# An antibody Fv against integration host factor subunit beta

The binder covers a patch of bacterial integration host factor subunit beta that runs from the end of a helix, over the adjoining loop, and across neighbouring strands and loops. The surface mixes exposed tyrosines and prolines with acidic side chains. All structures and effects on binding described here are computed predictions, not measurements.

Target sequence: MTKSELISRLAARFPQLVTKDAELSVKMILDAMAKSLTEGQRIEIRGFGSFDLNYRPPRIGRNPKSGEKVHVPEKYVPHFKAGKEMRERVDYQKD

Starting Fv: VH: QVQLVQSGAELKKPGSSVKVSCKASGYTFTDHSMNWVKQAPGQGLEWIGRIFPYDGITHYNQDFKDKATLTVDKSTNTAYMELSSLRSEDTAVYYCARNVNHYLGDWGQGTLVTVSS VL: DIQMTQSPSTLSASVGDRVTITCKASENIRDYLSWYQQKPGKAPKLLIYGASTLQTGVPSRFSGSGSGTDFTLTISSLQPDDFATYYCGQNRGLLITFGQGTKVEVK

This is the structural model for those sequences.
């Protein structure tokens, strides 16, 4: 599902919302989540999961074709961790 | 041995700009972000922002996003901080500091910038 | 932004004293806390990272503890070289904020 599909589904479910208002609502939610992560806050959505930033130190990797050493710089990456309820929903053959 | 050598002291007039340099040696320059920290006279430390030399991505303290501009020159292993529209409250020692395992592990000697009216 | 509050602001001590400096975060920062030492006219020096891990070359009389919001730097037996200003810094997420500093001076 893309951002555009999410906006379309939201607008379809609430006919009183014009598509522009649905689009703005989705953008505001995503921007608030991005701002929270940037400020060092964890995003926790009970019944869904959590978002955090992870630090990755620099390392030496290898080019799989040439075998040559490649420097990989440090970076900060967003990381989603699914909650228990979400893991159970996607693992329908767990039993 | 990691070394961060900063440019010399600057005396500036209000409304002007200044560009402070931080020349790095003893490590792979593009592996680590370079951070900048302000210390006003008799005051504590205030983080300005960081730059990733590999791709030029920057993160700024909101208080400095309209004051400071961070750049790098990968060919000379040098990071730069430019301060614009200088005011008396910009008078401070400015440090560059290398990020090591998410912490500021190596520091330059500092650059005094004095803004006199 | 996450605010860091140190106490005390100034501390008078004698060589041999046990010195304790506290740092409180305005919200949970887990163990993303560091301690820095700064002497007059010098750059800060990293002492402790991850709340409790000593940086290489830092004497074992320095120790750090705490997690969440409350953190402590302890100098078990103060030495003449330890008279300095100490800062905590938090780095949860992308932003870094420092405490206002604690000056440890001769009694």
């Amino acid at each position: 599902m893309t951002k555009s599909e999410l906006i379309s589904r939201l607008a379809a479910r609430f006919p009183q919302l014009v598509t522009k208002d649905a689009e703005l609502s989705v953008k505001m939610i995503l921007d608030a989540m991005a701002k929270s992560l940037t400020e060092g806050q964890r995003i926790e959505i009970r019944g869904f999961g959590s978002f955090d930033l992870n630090y990755r130190p620099p390392r030496i990797g290898r080019n799989p074709k040439s075998g040559e050493k490649v420097h990989v710089p440090e970076k900060y990456v967003p990381h989603f961790k699914a909650g228990k309820e979400m893991r159970e929903r996607v693992d329908y053959q767990k039993d | 041995q990691v070394q961060l050598v900063q440019s010399g002291a600057e005396l500036k007039k209000p409304g002007s700009s200044v560009k402070v340099s931080c020349k790095a040696s003893g490590y792979t320059f593009t592996d680590h972000s370079m951070n900048w920290v302000k210390q006003a006279p008799g005051q504590g430390l205030e983080w300005i922002g960081r730059i990733f030399p590999y791709d030029g991505i920057t993160h700024y303290n909101q208080d400095f996003k309209d004051k400071a501009t961070l750049t790098v020159d990968k060919s000379t292993n040098t990071a730069y901080m430019e301060l614009s529209s200088l005011r008396s409250e910009d008078t401070a020692v400015y440090y560059c500091a290398r990020n090591v395992n998410h912490y500021l592990g190596d520091w330059g000697q500092g650059t005094l910038v004095t803004v006199s009216s | 932004d996450i605010q860091m509050t140190q106490s005390p602001s100034t501390l008078s001590a004698s060589v041999g004293d046990r010195v304790t400096i506290t740092c409180k975060a305005s919200e949970n920062i887990r163990d993303y806390l560091s301690w820095y030492q700064q002497k007059p006219g010098k750059a800060p020096k990293l002492l402790i990272y991850g709340a409790s891990t000593l940086q290489t070359g830092v004497p074992s009389r320095f120790s750090g503890s705490g997690s969440g919001t409350d953190f402590t730097l302890t100098i078990s037996s103060l030495q003449p070289d330890d008279f300095a200003t100490y800062y905590c810094g938090q780095n949860r997420g992308l932003l870094i904020t420092f405490g206002q500093g604690t000056k440890v001076e001769v009694k």

Numbering is sequential along each chain, not by an antibody scheme. Binder residues are labelled heavy or light. Each step mutates the parent sequence, meaning the best design so far, and is compared with it.

At the start, the heavy chain lies against target Y55, P58, H71, P73 and E74, and the light chain against target T38, E39, D52 and L53. Both reach target Y76.

## 1. Heavy D31→Y / light L95→H

Heavy D31, in CDR-H1, rests on target P58, hydrogen-bonds to target H71 and pairs its backbone with that of target E74. Light L95, in CDR-L3, lies against target E39.

The modelled interaction gets much weaker, and the starting sequence remains the parent. The variant cannot be placed reliably. Tyrosine may be too bulky for the aspartate's site, but either mutation could be responsible.

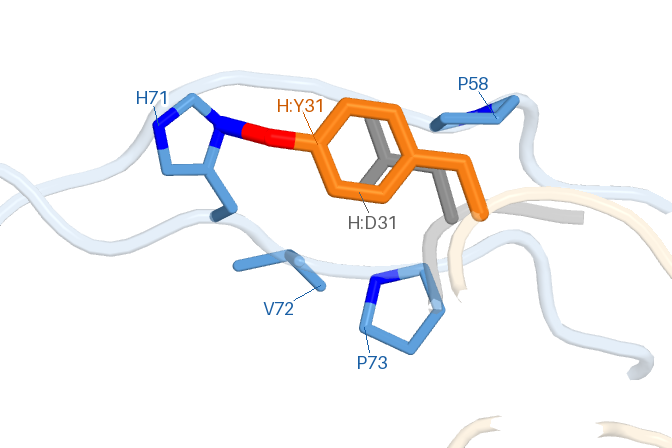
Heavy D31→Y near target P58, H71, V72 and P73, with the old side chain in gray, the new one in orange and target residues in blue. Throughout, dashed lines are the polar contacts of just the one model drawn; the text counts only contacts that most of the models share.

## 2. Heavy D55→T / light L94→S

Heavy D55, in CDR-H2, has no consistent partner on the target. Light L94 nestles among target T38, L53 and Y76.

A large predicted loss follows, and the pair is dropped. No dependable binding geometry emerges. Serine would leave a largely nonpolar patch uncovered, which makes it the likelier cause, though it is not tested alone.

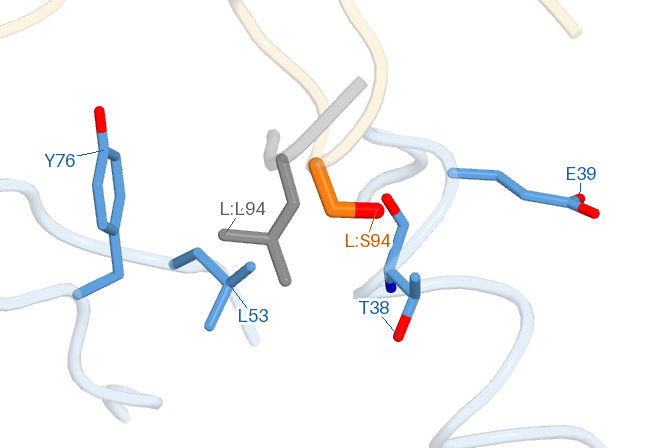
Light L94→S, overlaid on the parent's pose, with target T38, E39, L53 and Y76.

## 3. Heavy T28→N / light E27→K

Heavy T28, in CDR-H1, leans on target H71. Light E27, in CDR-L1, makes no lasting contact.

The pair is predicted to be beneficial, and both mutations enter the parent sequence. Heavy N28 stays against H71 and adds a hydrogen bond to it. Light K27 forms a salt bridge with target E39, although it also approaches the positive target K35. Elsewhere, heavy N101 engages target Y55 and light D1 makes a backbone hydrogen bond to E39, while heavy N99 loses its packing against target E74 and heavy H102 its hydrogen bond to target Y76. Turning an acid near E39 into a base plausibly helps, but the credit cannot be divided.

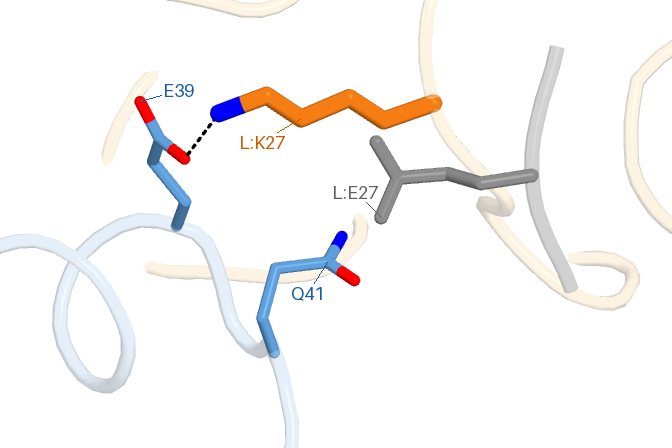
Light E27→K beside target E39 and Q41.

## 4. Heavy H102→F / light N91→G

Heavy H102, in CDR-H3, sits against target Y55. Light N91, in CDR-L3, only grazes target Y76.

The modelled interaction gets weaker, so the parent stands. Heavy F102 still meets Y55, while light G91 has no steady contact. Light R30 and R92 gain salt bridges to target D52, and light L95 leaves target T38. Glycine may loosen CDR-L3, or the histidine's polarity may matter. In either case, the added salt bridges do not compensate.

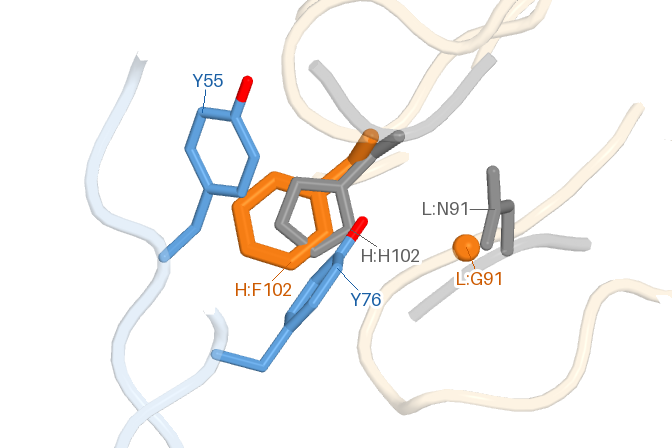
Heavy H102→F / light N91→G with target Y55 and Y76.

## 5. Light G93→F

Light G93 lies at the edge of contact with target T38, E39, G40, L53 and Y76.

This mutation is predicted to be strongly deleterious and is discarded. The complex no longer has a well-defined arrangement. Glycine probably lets CDR-L3 approach the helix end closely, through its small size or its backbone freedom, and phenylalanine offers neither.

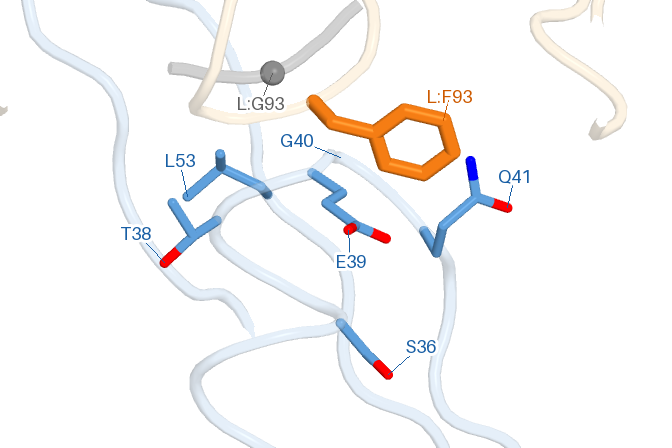
Light G93→F, overlaid on the parent's pose, among target T38, E39, G40 and L53.

## 6. Heavy F52→Y / light L95→F

Heavy F52, in CDR-H2, lies across target E74 and Y76. Light L95 now touches target T38.

The result is a predicted loss, and neither mutation is kept. Heavy Y52 holds E74 but loses Y76, while light F95 spreads over T38 and E39. Poorer coverage of Y76 may outweigh the wider contact at the helix, although this step cannot separate the two.

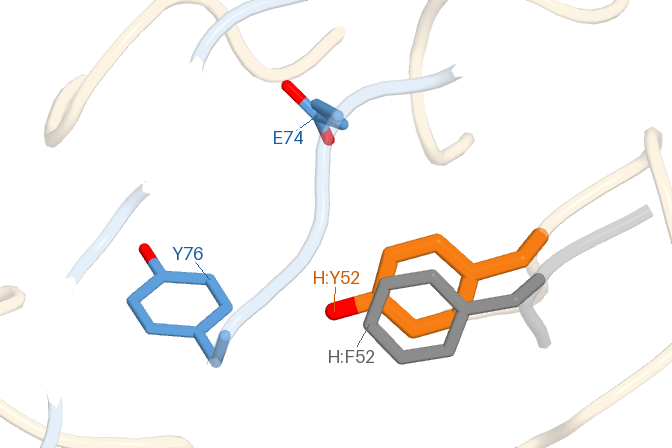
Heavy F52→Y next to target E74 and Y76.

## 7. Light R92→Y

Light R92 rests against target G40 and hydrogen-bonds to its backbone.

Predicted binding falls sharply, leaving the parent unchanged. The variant has no trustworthy placement, so its contacts offer no explanation. One possibility is that a broad, rigid ring fits poorly against this target loop, where arginine can bend.

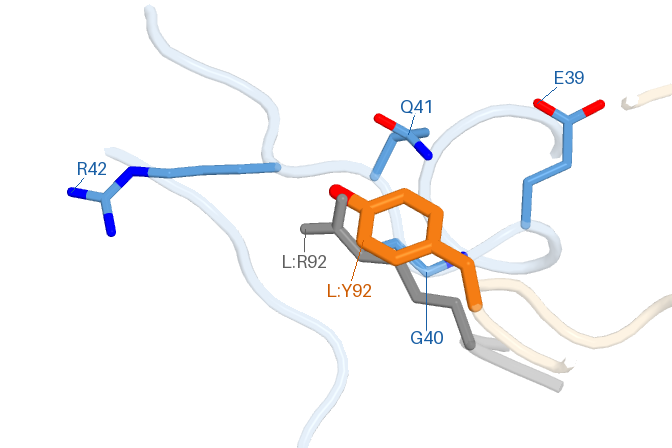
Light R92→Y, overlaid on the parent's pose, beside target E39, G40, Q41 and R42.

## 8. Heavy S33→K

Heavy S33, in CDR-H1, hydrogen-bonds to target E74 through both its side chain and its backbone.

The modelled interaction becomes far weaker, and serine stays. No convincing complex is predicted. Although lysine complements the charge of E74, it is probably too long for a site where serine already reaches the glutamate.

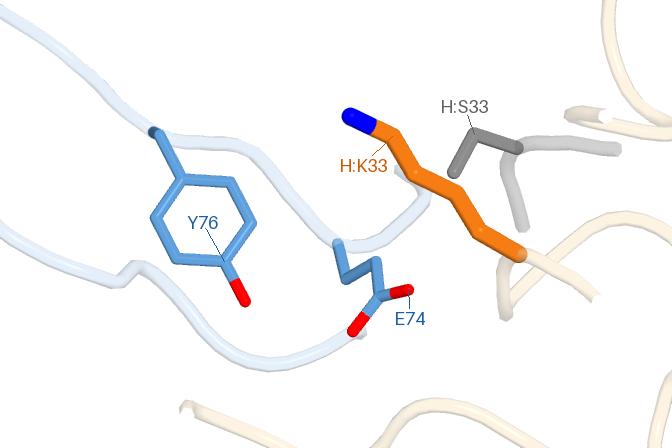
Heavy S33→K with target E74 and Y76.

## 9. Heavy F52→Y

The mutation of heavy F52, which covers target E74 and Y76, is now made alone.

It is predicted to be deleterious and is not carried forward. Heavy Y52 only brushes those residues. Heavy H32 and N99 pick up contacts with E74, and heavy N101 with Y76, without making up the difference. The hydroxyl probably displaces the ring from its seat, and this could account for the predicted loss in step 6.

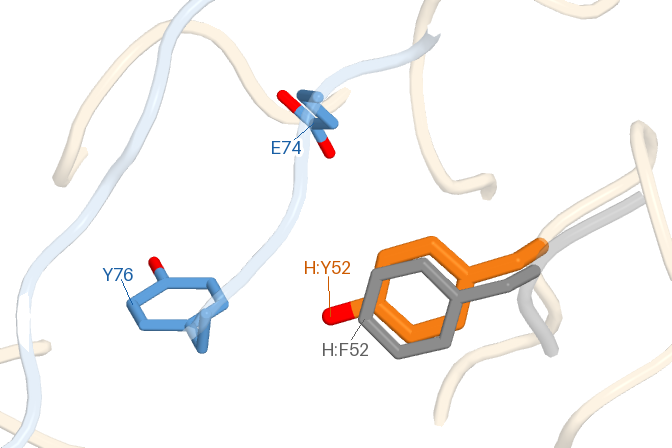
Heavy F52→Y beside target E74 and Y76.

## 10. Heavy S33→E

Heavy S33, the hydrogen-bond partner of target E74, is replaced with an acid.

The predicted loss is large, and the parent is retained. The binder's position becomes uncertain. Repulsion from E74 may contribute, but lysine fares very poorly too, so the shared problem is more likely length and the loss of a well-placed hydroxyl.

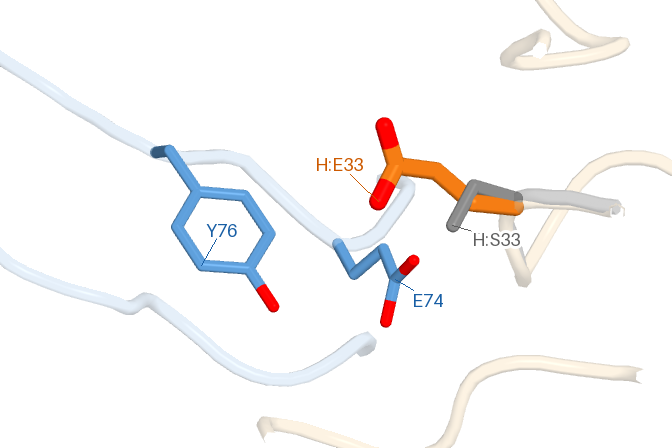
Heavy S33→E, overlaid on the parent's pose, with target E74 and Y76.

## 11. Heavy N28→H / heavy D31→N

Both heavy N28 and heavy D31 hydrogen-bond to target H71, and D31 also contacts target P58 and the backbone of target E74.

The pair is predicted to be neutral, and the parent is not replaced. Heavy H28 touches H71 without the hydrogen bond, while heavy N31 reproduces the aspartate's contacts. Unless the two effects cancel, position 31 seems to need shape and hydrogen bonding more than charge, and the bond from position 28 seems dispensable.

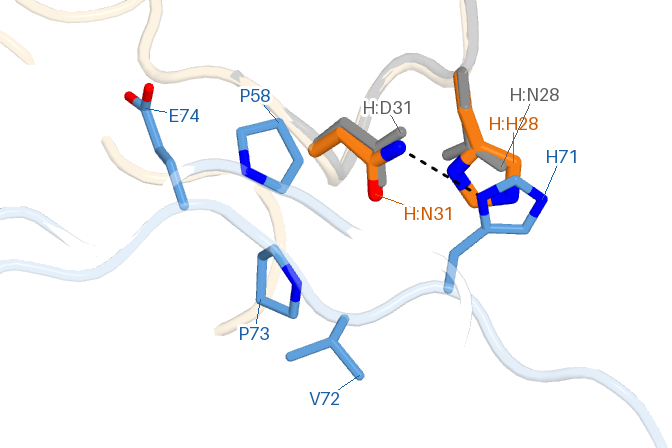
Heavy N28→H / heavy D31→N with target P58, H71, P73 and E74.

## 12. Light R92→V

Light R92, which contacts target G40 and bonds to its backbone, is exchanged for a short, branched residue.

The modelled interaction gets stronger, and light V92 joins the parent sequence. Valine only skims target E39, G40 and Q41, so direct contacts do not explain the predicted gain. Taken with the tyrosine of step 7, it suggests that a compact side chain lets CDR-L3 settle better and that the arginine's hydrogen bond is expendable.

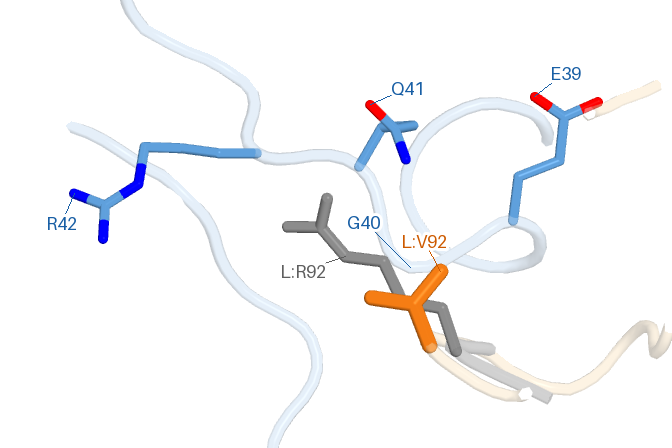
Light R92→V near target E39, G40, Q41 and R42.

## 13. Heavy R50→S / light L94→H

Heavy R50, in CDR-H2, hydrogen-bonds to target Y76. Light L94 fits against target T38, L53 and Y76 and shares a backbone hydrogen bond with T38.

Together the mutations are predicted to be highly deleterious, and both are set aside. The variant finds no reliable pose. Serine is probably too short to reach Y76, and histidine is a more polar occupant of the leucine's patch, so either could be the cause.

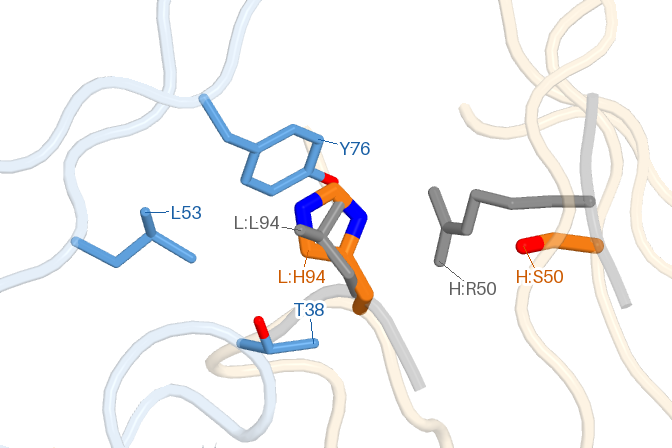
Heavy R50→S / light L94→H around target T38, L53 and Y76.

## 14. Heavy N101→E / light G93→P

Heavy N101, in CDR-H3, lies on target Y55 and makes backbone hydrogen bonds to target Y55 and Y76. Light G93 skirts the end of the target helix.

A large predicted loss rules out the pair. The model cannot settle on a binding mode. Proline would restrict a backbone that may depend on glycine, in line with step 5, though the new charge beside Y55 could also contribute.

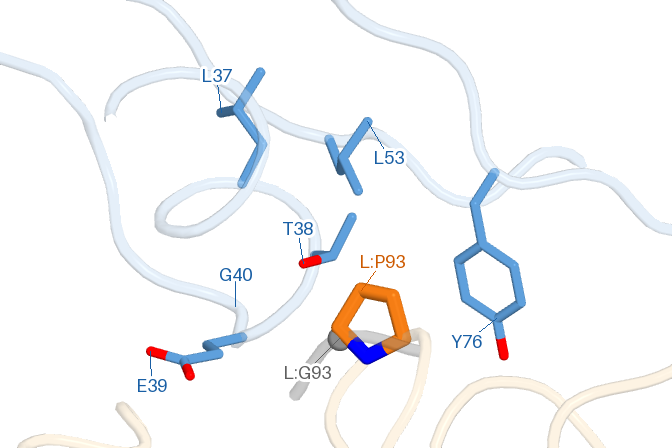
Light G93→P near target T38, E39, G40, L53 and Y76.

## 15. Heavy V100→I / light G93→Y

Heavy V100, in CDR-H3, makes marginal contact with target Y55, as light G93 does with target T38, E39, G40, L53 and Y76.

The modelled interaction weakens greatly, and the parent carries on. Heavy I100 touches Y55 as lightly as valine does. Light Y93 reaches target G40, R42 and D52, and light L95 gains E39, but light K27 loses its salt bridge to E39 and light D1 also moves away from it. The ring probably shifts the light chain, which fits the other replacements of this glycine.

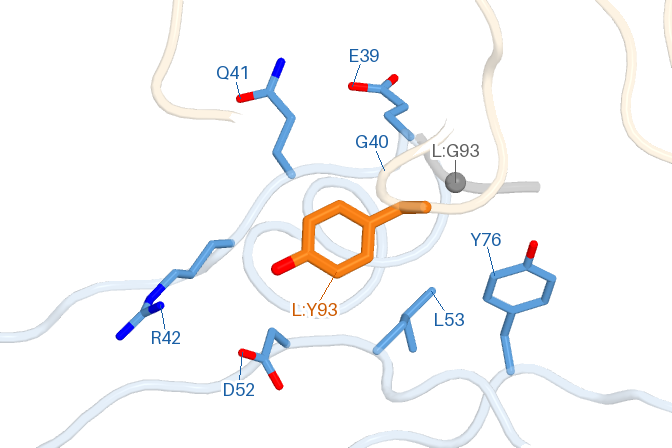
Light G93→Y with target E39, G40, R42, D52 and L53.

## 16. Heavy D31→S / light L94→Y

Heavy D31 contacts target P58, H71 and E74, while light L94 covers target T38, L53 and Y76.

Binding is predicted to weaken, so neither mutation is adopted. Heavy S31 keeps P58 and the backbone bond to E74 but loses the hydrogen bond to H71. Light Y94 retains the leucine's contacts, and heavy H102 gains Y76. The missing H71 bond is a plausible cause, since asparagine preserves it in step 11, but a poorer fit of the tyrosine cannot be excluded.

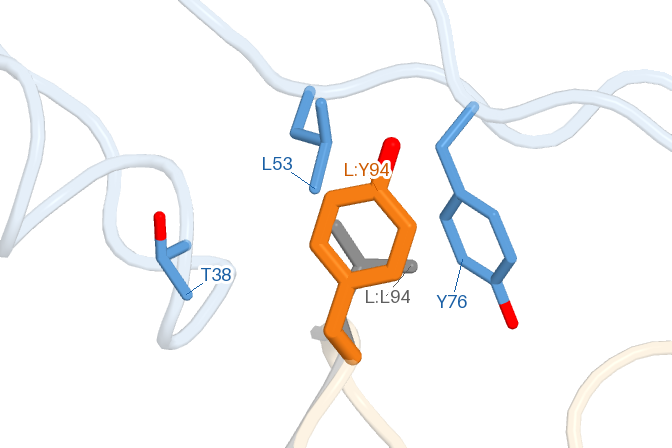
Light L94→Y against target T38, L53 and Y76.

## 17. Heavy S33→K / heavy Y54→R

Heavy S33 hydrogen-bonds to target E74, and heavy Y54, in CDR-H2, rests on target P73.

The pair brings a large predicted loss and is rejected. No stable placement is found. The lysine does the same alone in step 8, so little can be learned about arginine at position 54.

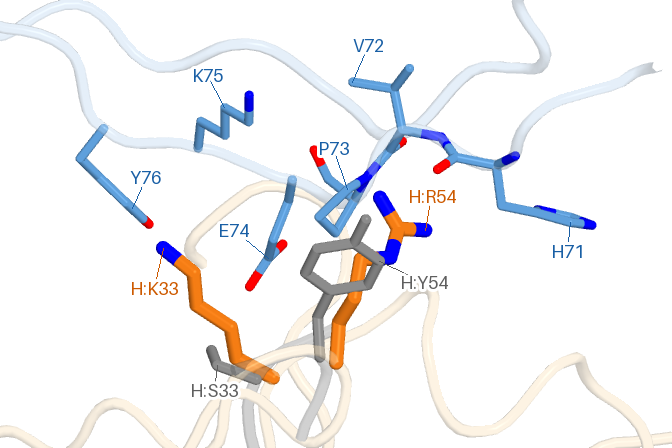
Heavy S33→K / heavy Y54→R, overlaid on the parent's pose, with target P73, E74, K75 and Y76.

## 18. Heavy Y54→H / heavy N99→H

Heavy Y54 lies against target P73. Heavy N99, in CDR-H3, hydrogen-bonds to target E74 and Y76.

The outcome is a predicted gain, and both mutations are kept. Heavy H54 maintains the P73 contact. Heavy H99 preserves the hydrogen bonds and adds packing against target Y55, while heavy R50 gives up its bond to Y76. An imidazole that both bonds and packs at position 99 is a likely source of the gain, but neither mutation is isolated.

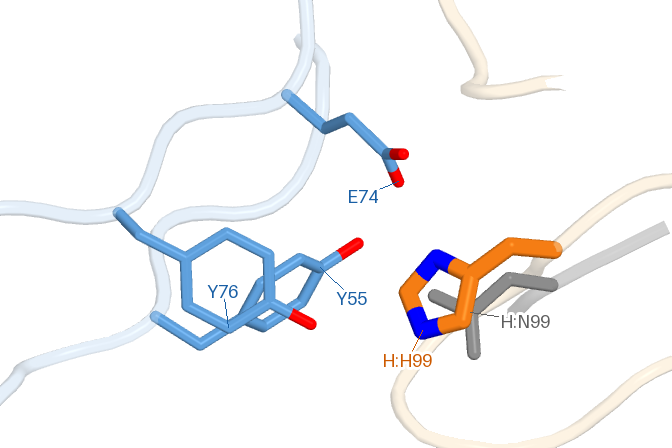
Heavy N99→H among target Y55, E74 and Y76.

## The resulting design

The best design overall comes from step 18 and carries heavy T28→N / Y54→H / N99→H and light E27→K / R92→V. Its modelled interaction is much stronger than that of the starting Fv, although the predicted interface is only moderately confident.

Final Fv: VH: QVQLVQSGAELKKPGSSVKVSCKASGYNFTDHSMNWVKQAPGQGLEWIGRIFPHDGITHYNQDFKDKATLTVDKSTNTAYMELSSLRSEDTAVYYCARHVNHYLGDWGQGTLVTVSS VL: DIQMTQSPSTLSASVGDRVTITCKASKNIRDYLSWYQQKPGKAPKLLIYGASTLQTGVPSRFSGSGSGTDFTLTISSLQPDDFATYYCGQNVGLLITFGQGTKVEVK

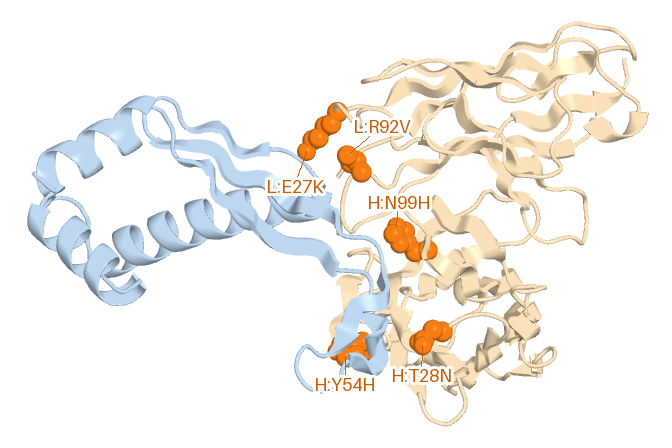
The whole final complex, with the target in pale blue, the binder in pale orange and side chains that differ from the start as orange spheres.

## What the target wants from a binder

The predictions favor a close fit around target E74, Y76 and Y55. Heavy S33 supplies a small hydrogen-bonding group for E74, heavy R50 a salt bridge to it, and heavy F52 a nonpolar ring across E74 and Y76. Heavy H99 bonds to both and joins heavy N101 and H102 against Y55. Nearby, target H71 appears to suit aspartate or asparagine at heavy 31, and target P73 accepts a tyrosine or histidine ring at heavy 54.

At the helix end, the predictions favor glycine at light 93, compact valine at light 92, and leucine at light 94 over target T38, L53 and Y76. Lysine at light 27 complements target E39, though its support comes from a paired mutation.

The clearest changes to avoid are long charged side chains at heavy 33, tyrosine at heavy 52 or light 92, and a bulky ring at light 93. Replacements of light L94 or L95 are also predicted to be deleterious, but are tested only in pairs. Across this surface, extra contacts or a matching charge do not ensure a predicted gain, and side-chain fit appears to matter more.